The target is a START domain-containing protein from Prosthecochloris: MTEAQGSGDAGHELHLFDDIQWDFRVEHKDIRVYSAPLEESGLLGFRGVVSFQADLKKLVGLFHDTDSYHRWVHQLSSMKLLERGEGLRYVMQQVINAPWPLPPREMIVRTSLAEAGEDAIAVFMISDPDFLPRDTRYCRVERTFGKWVFEPLENRSIRITFMMFVDPGPDIPASIANTAMFEVPFYSLQKLRRLAQDDSYQPAFPDEISRYLMIE

The starting binder is a nanobody: QVQLQESGGGLVQAGGSLRLSCAASGRTDIINYMGWFRQAPGKEREFVAAIDLIIPITNYADSVKGRFTISRDNAKNTVYLQMNSLKPEDTAVYYCAAGDGYWSGGGPGYWGQGTQVTVSS

Structure prediction before any mutation:
């Protein structure tokens, strides 16, 4: 299993999910969702894939525009940017709805961008659960990690792969958590595609990222 | 607003079967899931099963997995709960629920009035 916690080393993060045997689950509206057992607890990791004609700079802008995450991140109740650094090196507090009647989950995540092979880029997300004091309104997620990969294809298309694991805490049975997490890649990719293709939405592009975008 | 109407409850012997129905009416365009919860006397309301109305995903509580099946008829805006191999501990009021995500913070958003299921030994 790929280690995801503690180091922040981009080399370790590049190998997240590399040796996973993914099980196909569903294809709907050109979005494919897969799952895999990642832990003995019965919790699954999830992988979503979609391809469409897109502007890579706009996709990076989507991740930079943290005020608009509520428009595409599934079940996001609130989002607060805690630190901002170059290369999409952000620390964010995300509050995610939980199955009724459980309290919302709070995720403190560090992101970063890196090159992911020839012409591809990746955005990593790793939990940092001790960054803020605990807040009794929420259940703090102790462990989550994720990886977005953007691969330019022919015909101005980009393949977007989203892989993630979340341990939502012991008060959510694995069967319920797995079903809830199944929805996350599908609806997030669907909303992301819609927003990426919306000509009225033009997020700012962080110029320092240009060296990672070696495309025309 | 969405209105939910349950039906199909009743008295059944252990080992028997029942099929519950929940019909949605009103602003059904604003919901993307429907499901079932239950509440036994003196206990908290608990999740039973849910179905996504857009993608073919279902979800079951561990206690009913393999015995209960949720399904939908999109043309009628109706979901069904087929309950097989019923046990006395399945005795409860069963509530239909609907919303735009079953983990929407303060609850599913819309609830039916409930239908009683009683399983005798």

The site combines a helical face (Thr179, Phe182, Glu183, Phe186, Tyr187, Lys191), strand residues Val26 and His28, and loops carrying His74, Gln75 and Asn97 through Pro103. Initially, the binder's CDR2 lies against the helical face and strand, while CDR3 reaches the loops. Numbering is sequential along each chain rather than following an antibody scheme. All structures and binding effects here are computed, and none is measured.

What happens when two CDR2 isoleucines become leucines, I55L/I57L?

Result: Predicted affinity is higher, and this variant becomes the working design. Binder residue 55 gives up target His28, keeps Phe186 and adds Phe182, Glu183 and Tyr187. Binder residue 57 keeps target Phe182 and trades Glu183 for Thr179. Elsewhere, binder Asp100 gains a salt bridge to target Lys191. Leucine branches farther from the backbone and may fit this aromatic face better, though neither mutation can take sole credit.

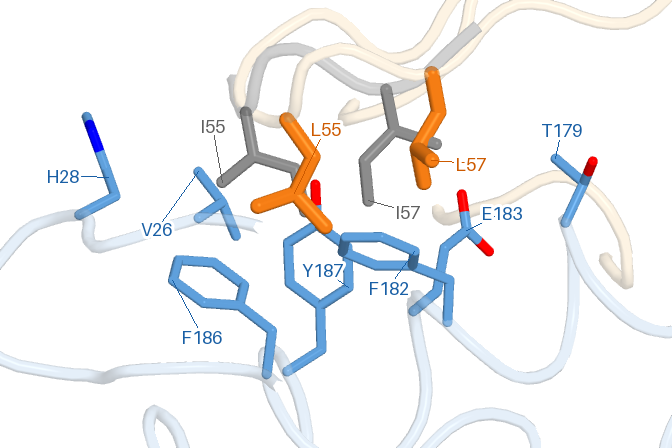
I55L/I57L near target Phe182, Phe186 and Tyr187, with old side chains gray, new ones orange and target residues blue. Dashes in these pictures mark polar contacts in a single prediction; the text counts only contacts that most of the models share.

What does removing a CDR3 hydroxyl with Y102F do?

Result: The mutation is expected to enhance affinity, and it is carried forward. Either ring rests against target Pro99 and Ile176, so the contacts alone do not explain the gain. Plausibly, these nonpolar neighbors prefer a ring with no hydroxyl to strip of water.

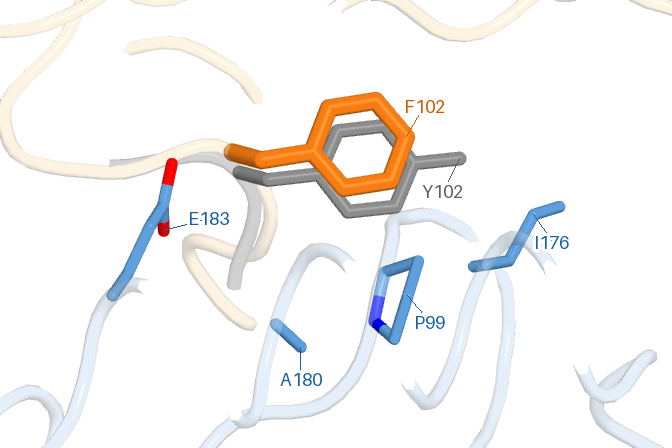
Y102F beside target Pro99, Ile176, Ala180 and Glu183.

How does D52N/W103L fare, removing a charge in CDR2 and shrinking a side chain in CDR3?

Result: Predicted affinity is lower. Binder Asn52 replaces a like-charge encounter with target Glu183 by a hydrogen bond, which looks favorable. However, binder Trp103 touches target Gln75, Asn97, Ala98, Pro99, Ala180 and Met181, whereas leucine retains only Pro99. The salt bridge to target Lys191 also disappears. These losses may outweigh any relief of repulsion.

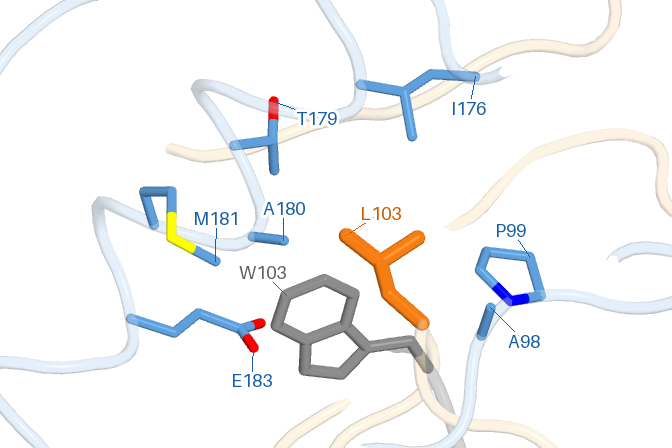
W103L with target Ala98, Pro99, Ala180 and Met181.

Suppose N59F puts an aromatic ring at the end of CDR2?

Result: This is expected to reduce affinity. Binder Asn59 touches target Ile176 and hydrogen-bonds to Thr179. Phenylalanine gives up both interactions to lie against target Thr179 and Ala180, apparently a poor exchange.

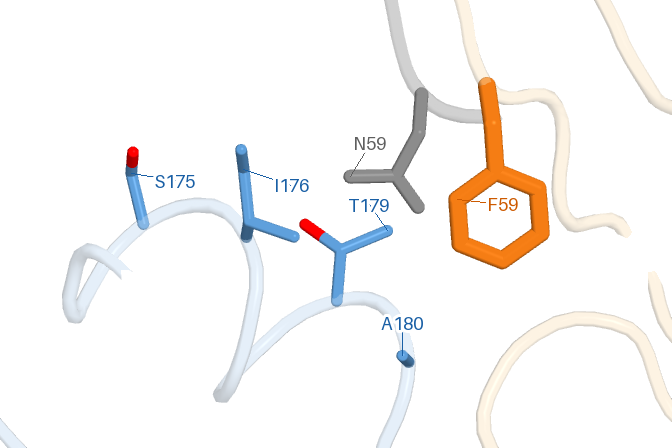
N59F near target Ile176, Thr179 and Ala180.

What follows from P56V/D100E, which replaces a CDR2 proline and lengthens a CDR3 acid?

Result: Predicted affinity is much lower. Binder Val56 loses proline's contact with target Val26, and the neighboring leucines lose part of their helix packing. Binder Glu100 still pairs with target Lys191, but a backbone hydrogen bond to Gln75 is gone. Proline may hold CDR2 in shape, although either mutation could be responsible.

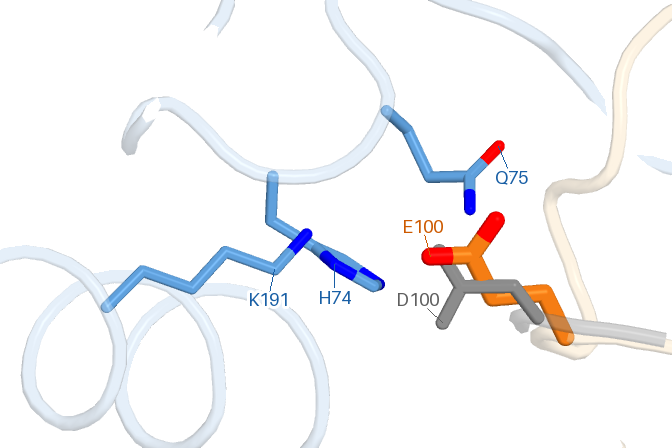
D100E with target His74, Gln75 and Lys191.

What if I54F/N59T changes two side-chain shapes within CDR2?

Result: The pair has lower predicted affinity. Binder Phe54 keeps isoleucine's contacts with target His28 and Tyr187 but misses Phe186. Binder Thr59 only grazes target Ile176 and Thr179, without the hydrogen bond. Packing also thins at binder Leu55, Phe102 and Trp103, suggesting a disturbance that spreads across both loops.

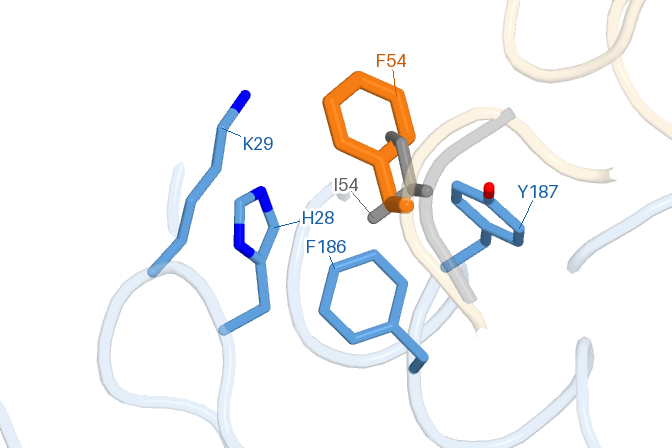
I54F among target His28, Phe186 and Tyr187.

How does CDR3 respond to the more hydrophobic S104L?

Result: Leucine here is expected to reduce affinity. Binder Ser104 merely brushes the target loops, and leucine finds no lasting partner. Although binder Tyr33 gains contact with target Glu183, the salt bridge to Lys191 and some CDR2 packing are lost. The added bulk may shift the binder without being buried itself.

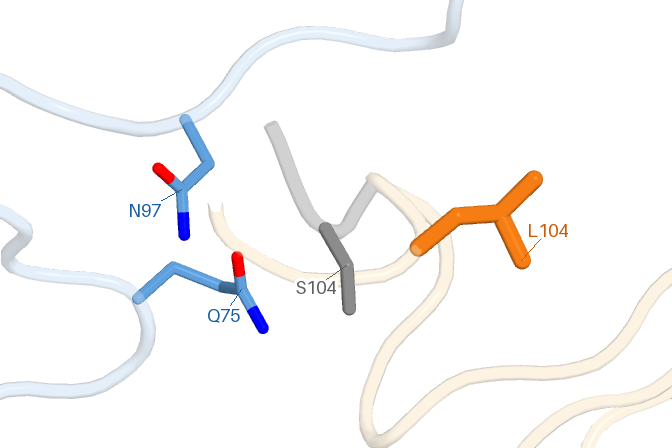
S104L near target Gln75 and Asn97.

And what about N59L, a nonpolar side chain close to asparagine in size?

Result: Predicted affinity is essentially unchanged, and the working design keeps Asn59. Leucine holds the contact with target Ile176 but cannot hydrogen-bond to Thr179, while binder Phe102 trades target Pro99 for Thr179. The hydrogen bond thus seems dispensable. Contact with target Ile176, which phenylalanine loses and threonine weakens, may matter more in this pose.

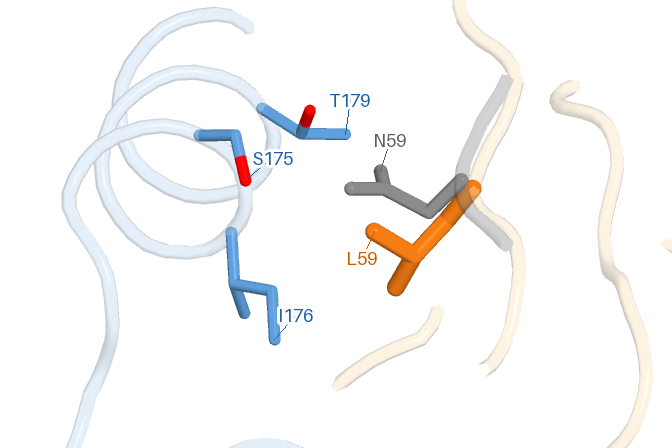
N59L beside target Ser175, Ile176 and Thr179.

What comes of adding a ring to both CDR2 and CDR3 with T58H/S104Y?

Result: Predicted affinity is lower than the working design's. Binder His58, like threonine, hardly reaches target Thr179. Binder Tyr104 gains packing against target Pro99, but binder Trp103 loses target Gln75, Asn97 and Ala98. As with leucine, a larger residue at binder position 104 may cost contacts elsewhere.

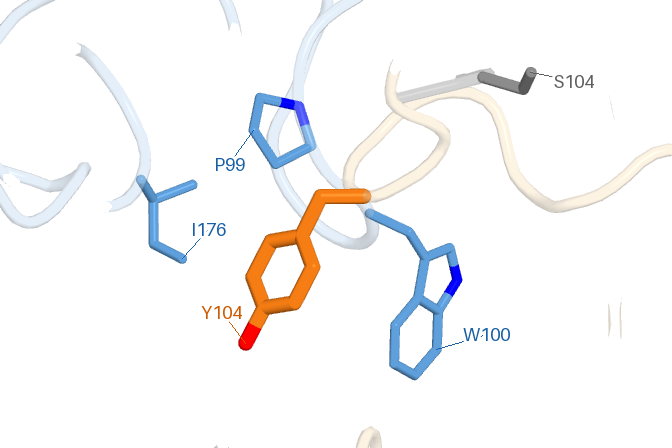
S104Y near target Pro99, Trp100 and Ile176, with the old binder laid onto the new pose.

What happens when W103F/G105R gives CDR3 a smaller ring and a positive charge?

Result: Predicted affinity is much higher, and both mutations join the working design. Binder Phe103 exchanges tryptophan's broad packing for a backbone-to-backbone hydrogen bond with target Trp100. Where glycine only skims target Asn97 and Ala98, binder Arg105 hydrogen-bonds to the backbone of target Pro101 and rests against Pro103. Binder Phe102 gains packing and a backbone hydrogen bond with target Gln75, while binder Leu57 and Asn59 release target Thr179. CDR3 appears to settle differently along the target loop, an effect that cannot be assigned to either mutation alone.

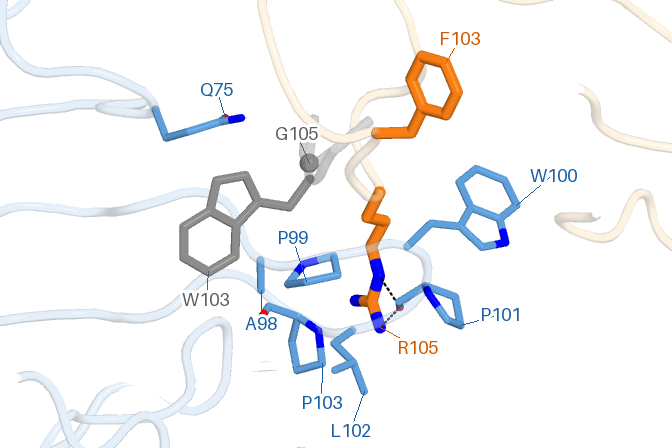
W103F/G105R with target Gln75 and the loop from Ala98 to Pro103.

Does the kind of positive side chain matter, as in R105K?

Result: Predicted affinity stays about level, and Arg105 remains in the working design. Lysine lacks the hydrogen bond but lies along target Pro101 and Leu102, while binder Ile54 loses target Tyr187. A long, flexible, positive side chain may count for more than that particular bond, although neither residue forms a salt bridge.

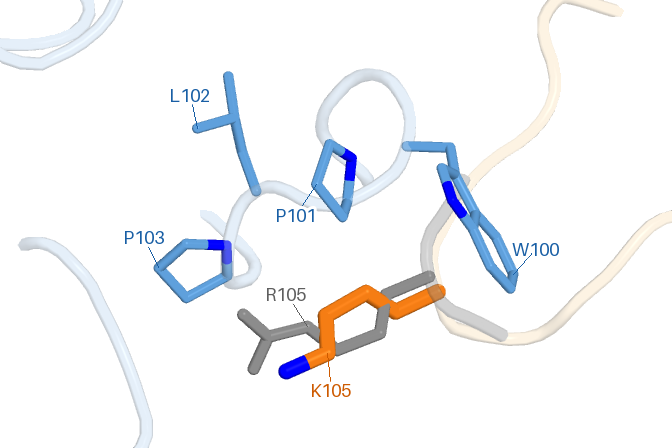
R105K beside target Pro101, Leu102 and Pro103.

What about F103T/R105D, which removes a ring and reverses that charge?

Result: Together they are expected to reduce affinity sharply. Binder Thr103 touches target Asn97 and Ala98 but loses the backbone bond to Trp100. Binder Asp105 leaves target Pro101 and Pro103 and scarcely meets Asn97, and binder Phe102 lets go of target Gln75. The shorter side chains may fail to support CDR3's arrangement.

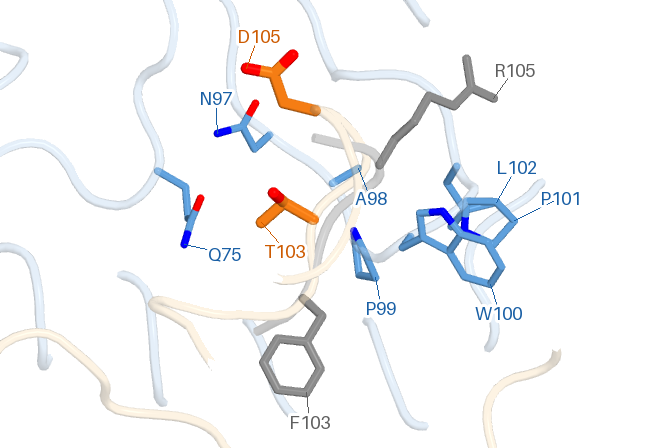
F103T/R105D with target Asn97, Ala98, Trp100 and Pro101.

How do tyrosines serve in place of two CDR3 charges, D100Y/R105Y?

Result: This variant's predicted affinity is far lower. Binder Tyr100 lies against target His74 and Lys191 but cannot form aspartate's salt bridge. Binder Tyr105 makes no stable contact to replace arginine's hold on the target loop, and binder Phe102 again loses target Gln75. Either lost anchor could contribute.

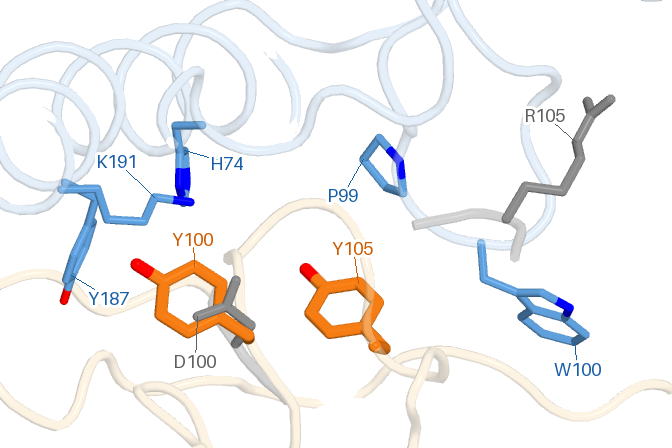
D100Y/R105Y near target His74, Trp100 and Lys191, with the old binder laid onto the new pose.

What if L55F/R105F places a phenylalanine in both CDR2 and CDR3?

Result: The pair is expected to reduce affinity greatly. The binder cannot be placed reliably, so its new contacts are unknown. Binder Leu55 normally nestles among target Val26, Phe182, Glu183, Phe186 and Tyr187, where a ring might be crowded. Phenylalanine at binder position 105 also lacks arginine's hydrogen-bond donors.

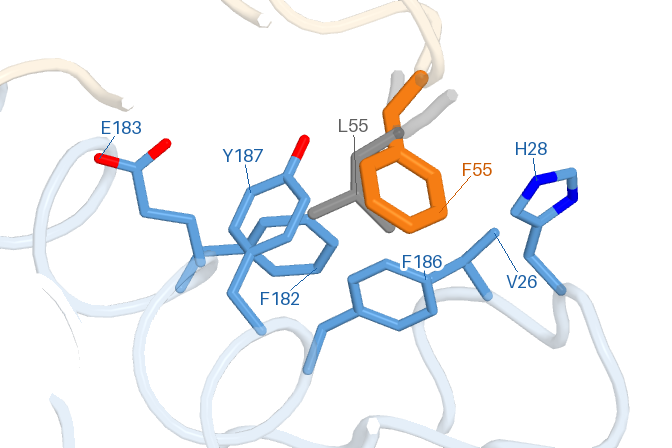
L55F with target Val26, Phe182, Phe186 and Tyr187.

Where does N32D/P56F lead, with an acid in CDR1 and an aromatic ring in CDR2?

Result: Predicted affinity is again much lower, and the pose is too uncertain to explain why. In the working design, Asn32 touches target Tyr187, and binder Pro56 touches target Val26 and Phe182. An unwelcome charge or the loss of proline's rigidity is possible, but both are conjecture.

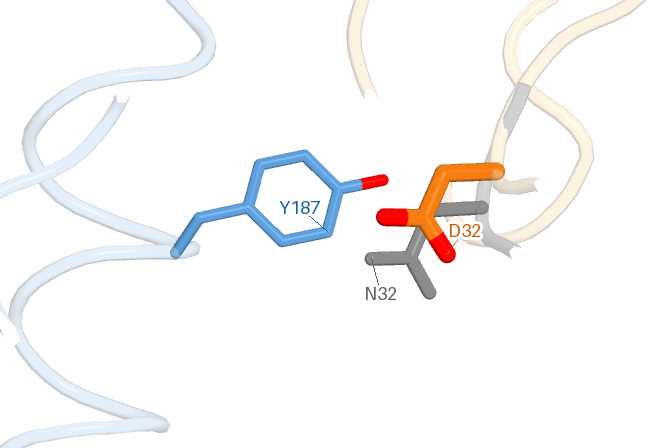
N32D beside target Tyr187.

What is the effect of trimming one carbon from CDR2 with I54V?

Result: This single mutation is expected to reduce affinity substantially. Valine keeps target His28 and Phe186 but no longer reaches Tyr187. Binder Leu55 loses target Val26, and binder Phe102 loses its bond to target Gln75 and its packing against Asn97, while contacts with target Thr179 return. Because R105K loses the same Tyr187 contact at no evident cost, the wider rearrangement is the likelier explanation.

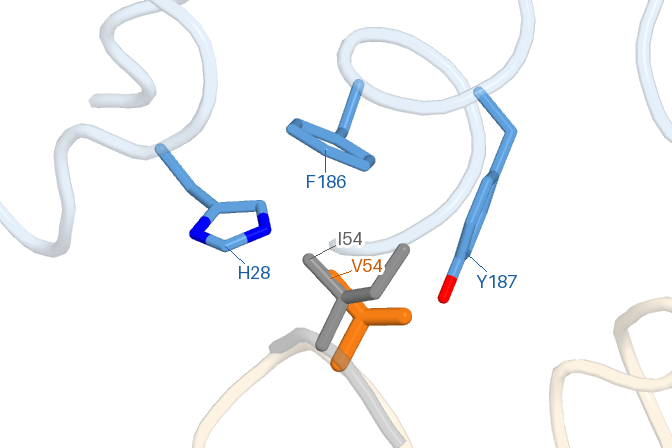
I54V among target His28, Phe186 and Tyr187.

The best design overall carries I55L/I57L/Y102F/W103F/G105R, with a confidently modelled interface and much higher predicted affinity than the start: QVQLQESGGGLVQAGGSLRLSCAASGRTDIINYMGWFRQAPGKEREFVAAIDLILPLTNYADSVKGRFTISRDNAKNTVYLQMNSLKPEDTAVYYCAAGDGFFSRGGPGYWGQGTQVTVSS

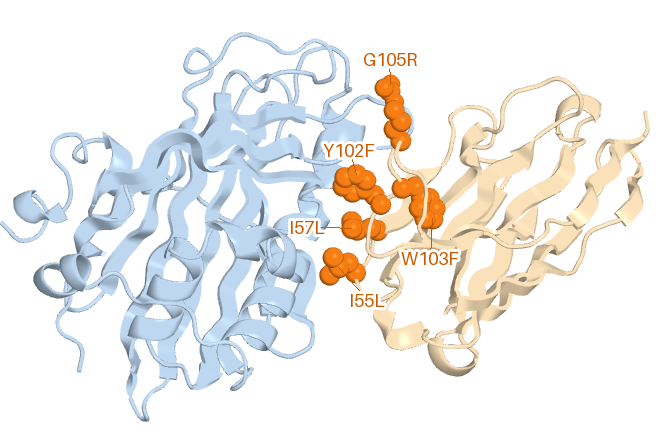
The final complex, with the target pale blue, the binder pale orange and side chains that differ from the start as orange spheres.

What, then, does this target want? Against its helical face and strand, the predictions favor a closely fitted aliphatic CDR2: Ile54, Leu55, Pro56 and Leu57, with binder Asn32 and Asp52 also meeting target Tyr187. In CDR3 they favor Asp100 opposite target Lys191, a ring without a hydroxyl at binder position 102, and Phe103 paired with a long positive residue at 105, an arrangement that engages the target loop's backbone.

They disfavor shortening binder Ile54, enlarging Ser104 or placing phenylalanine at 59. On the less direct evidence of paired mutations, they also argue against replacing binder Pro56 or Asp100, putting rings at 54 or 55, and using acidic or aromatic side chains at 105.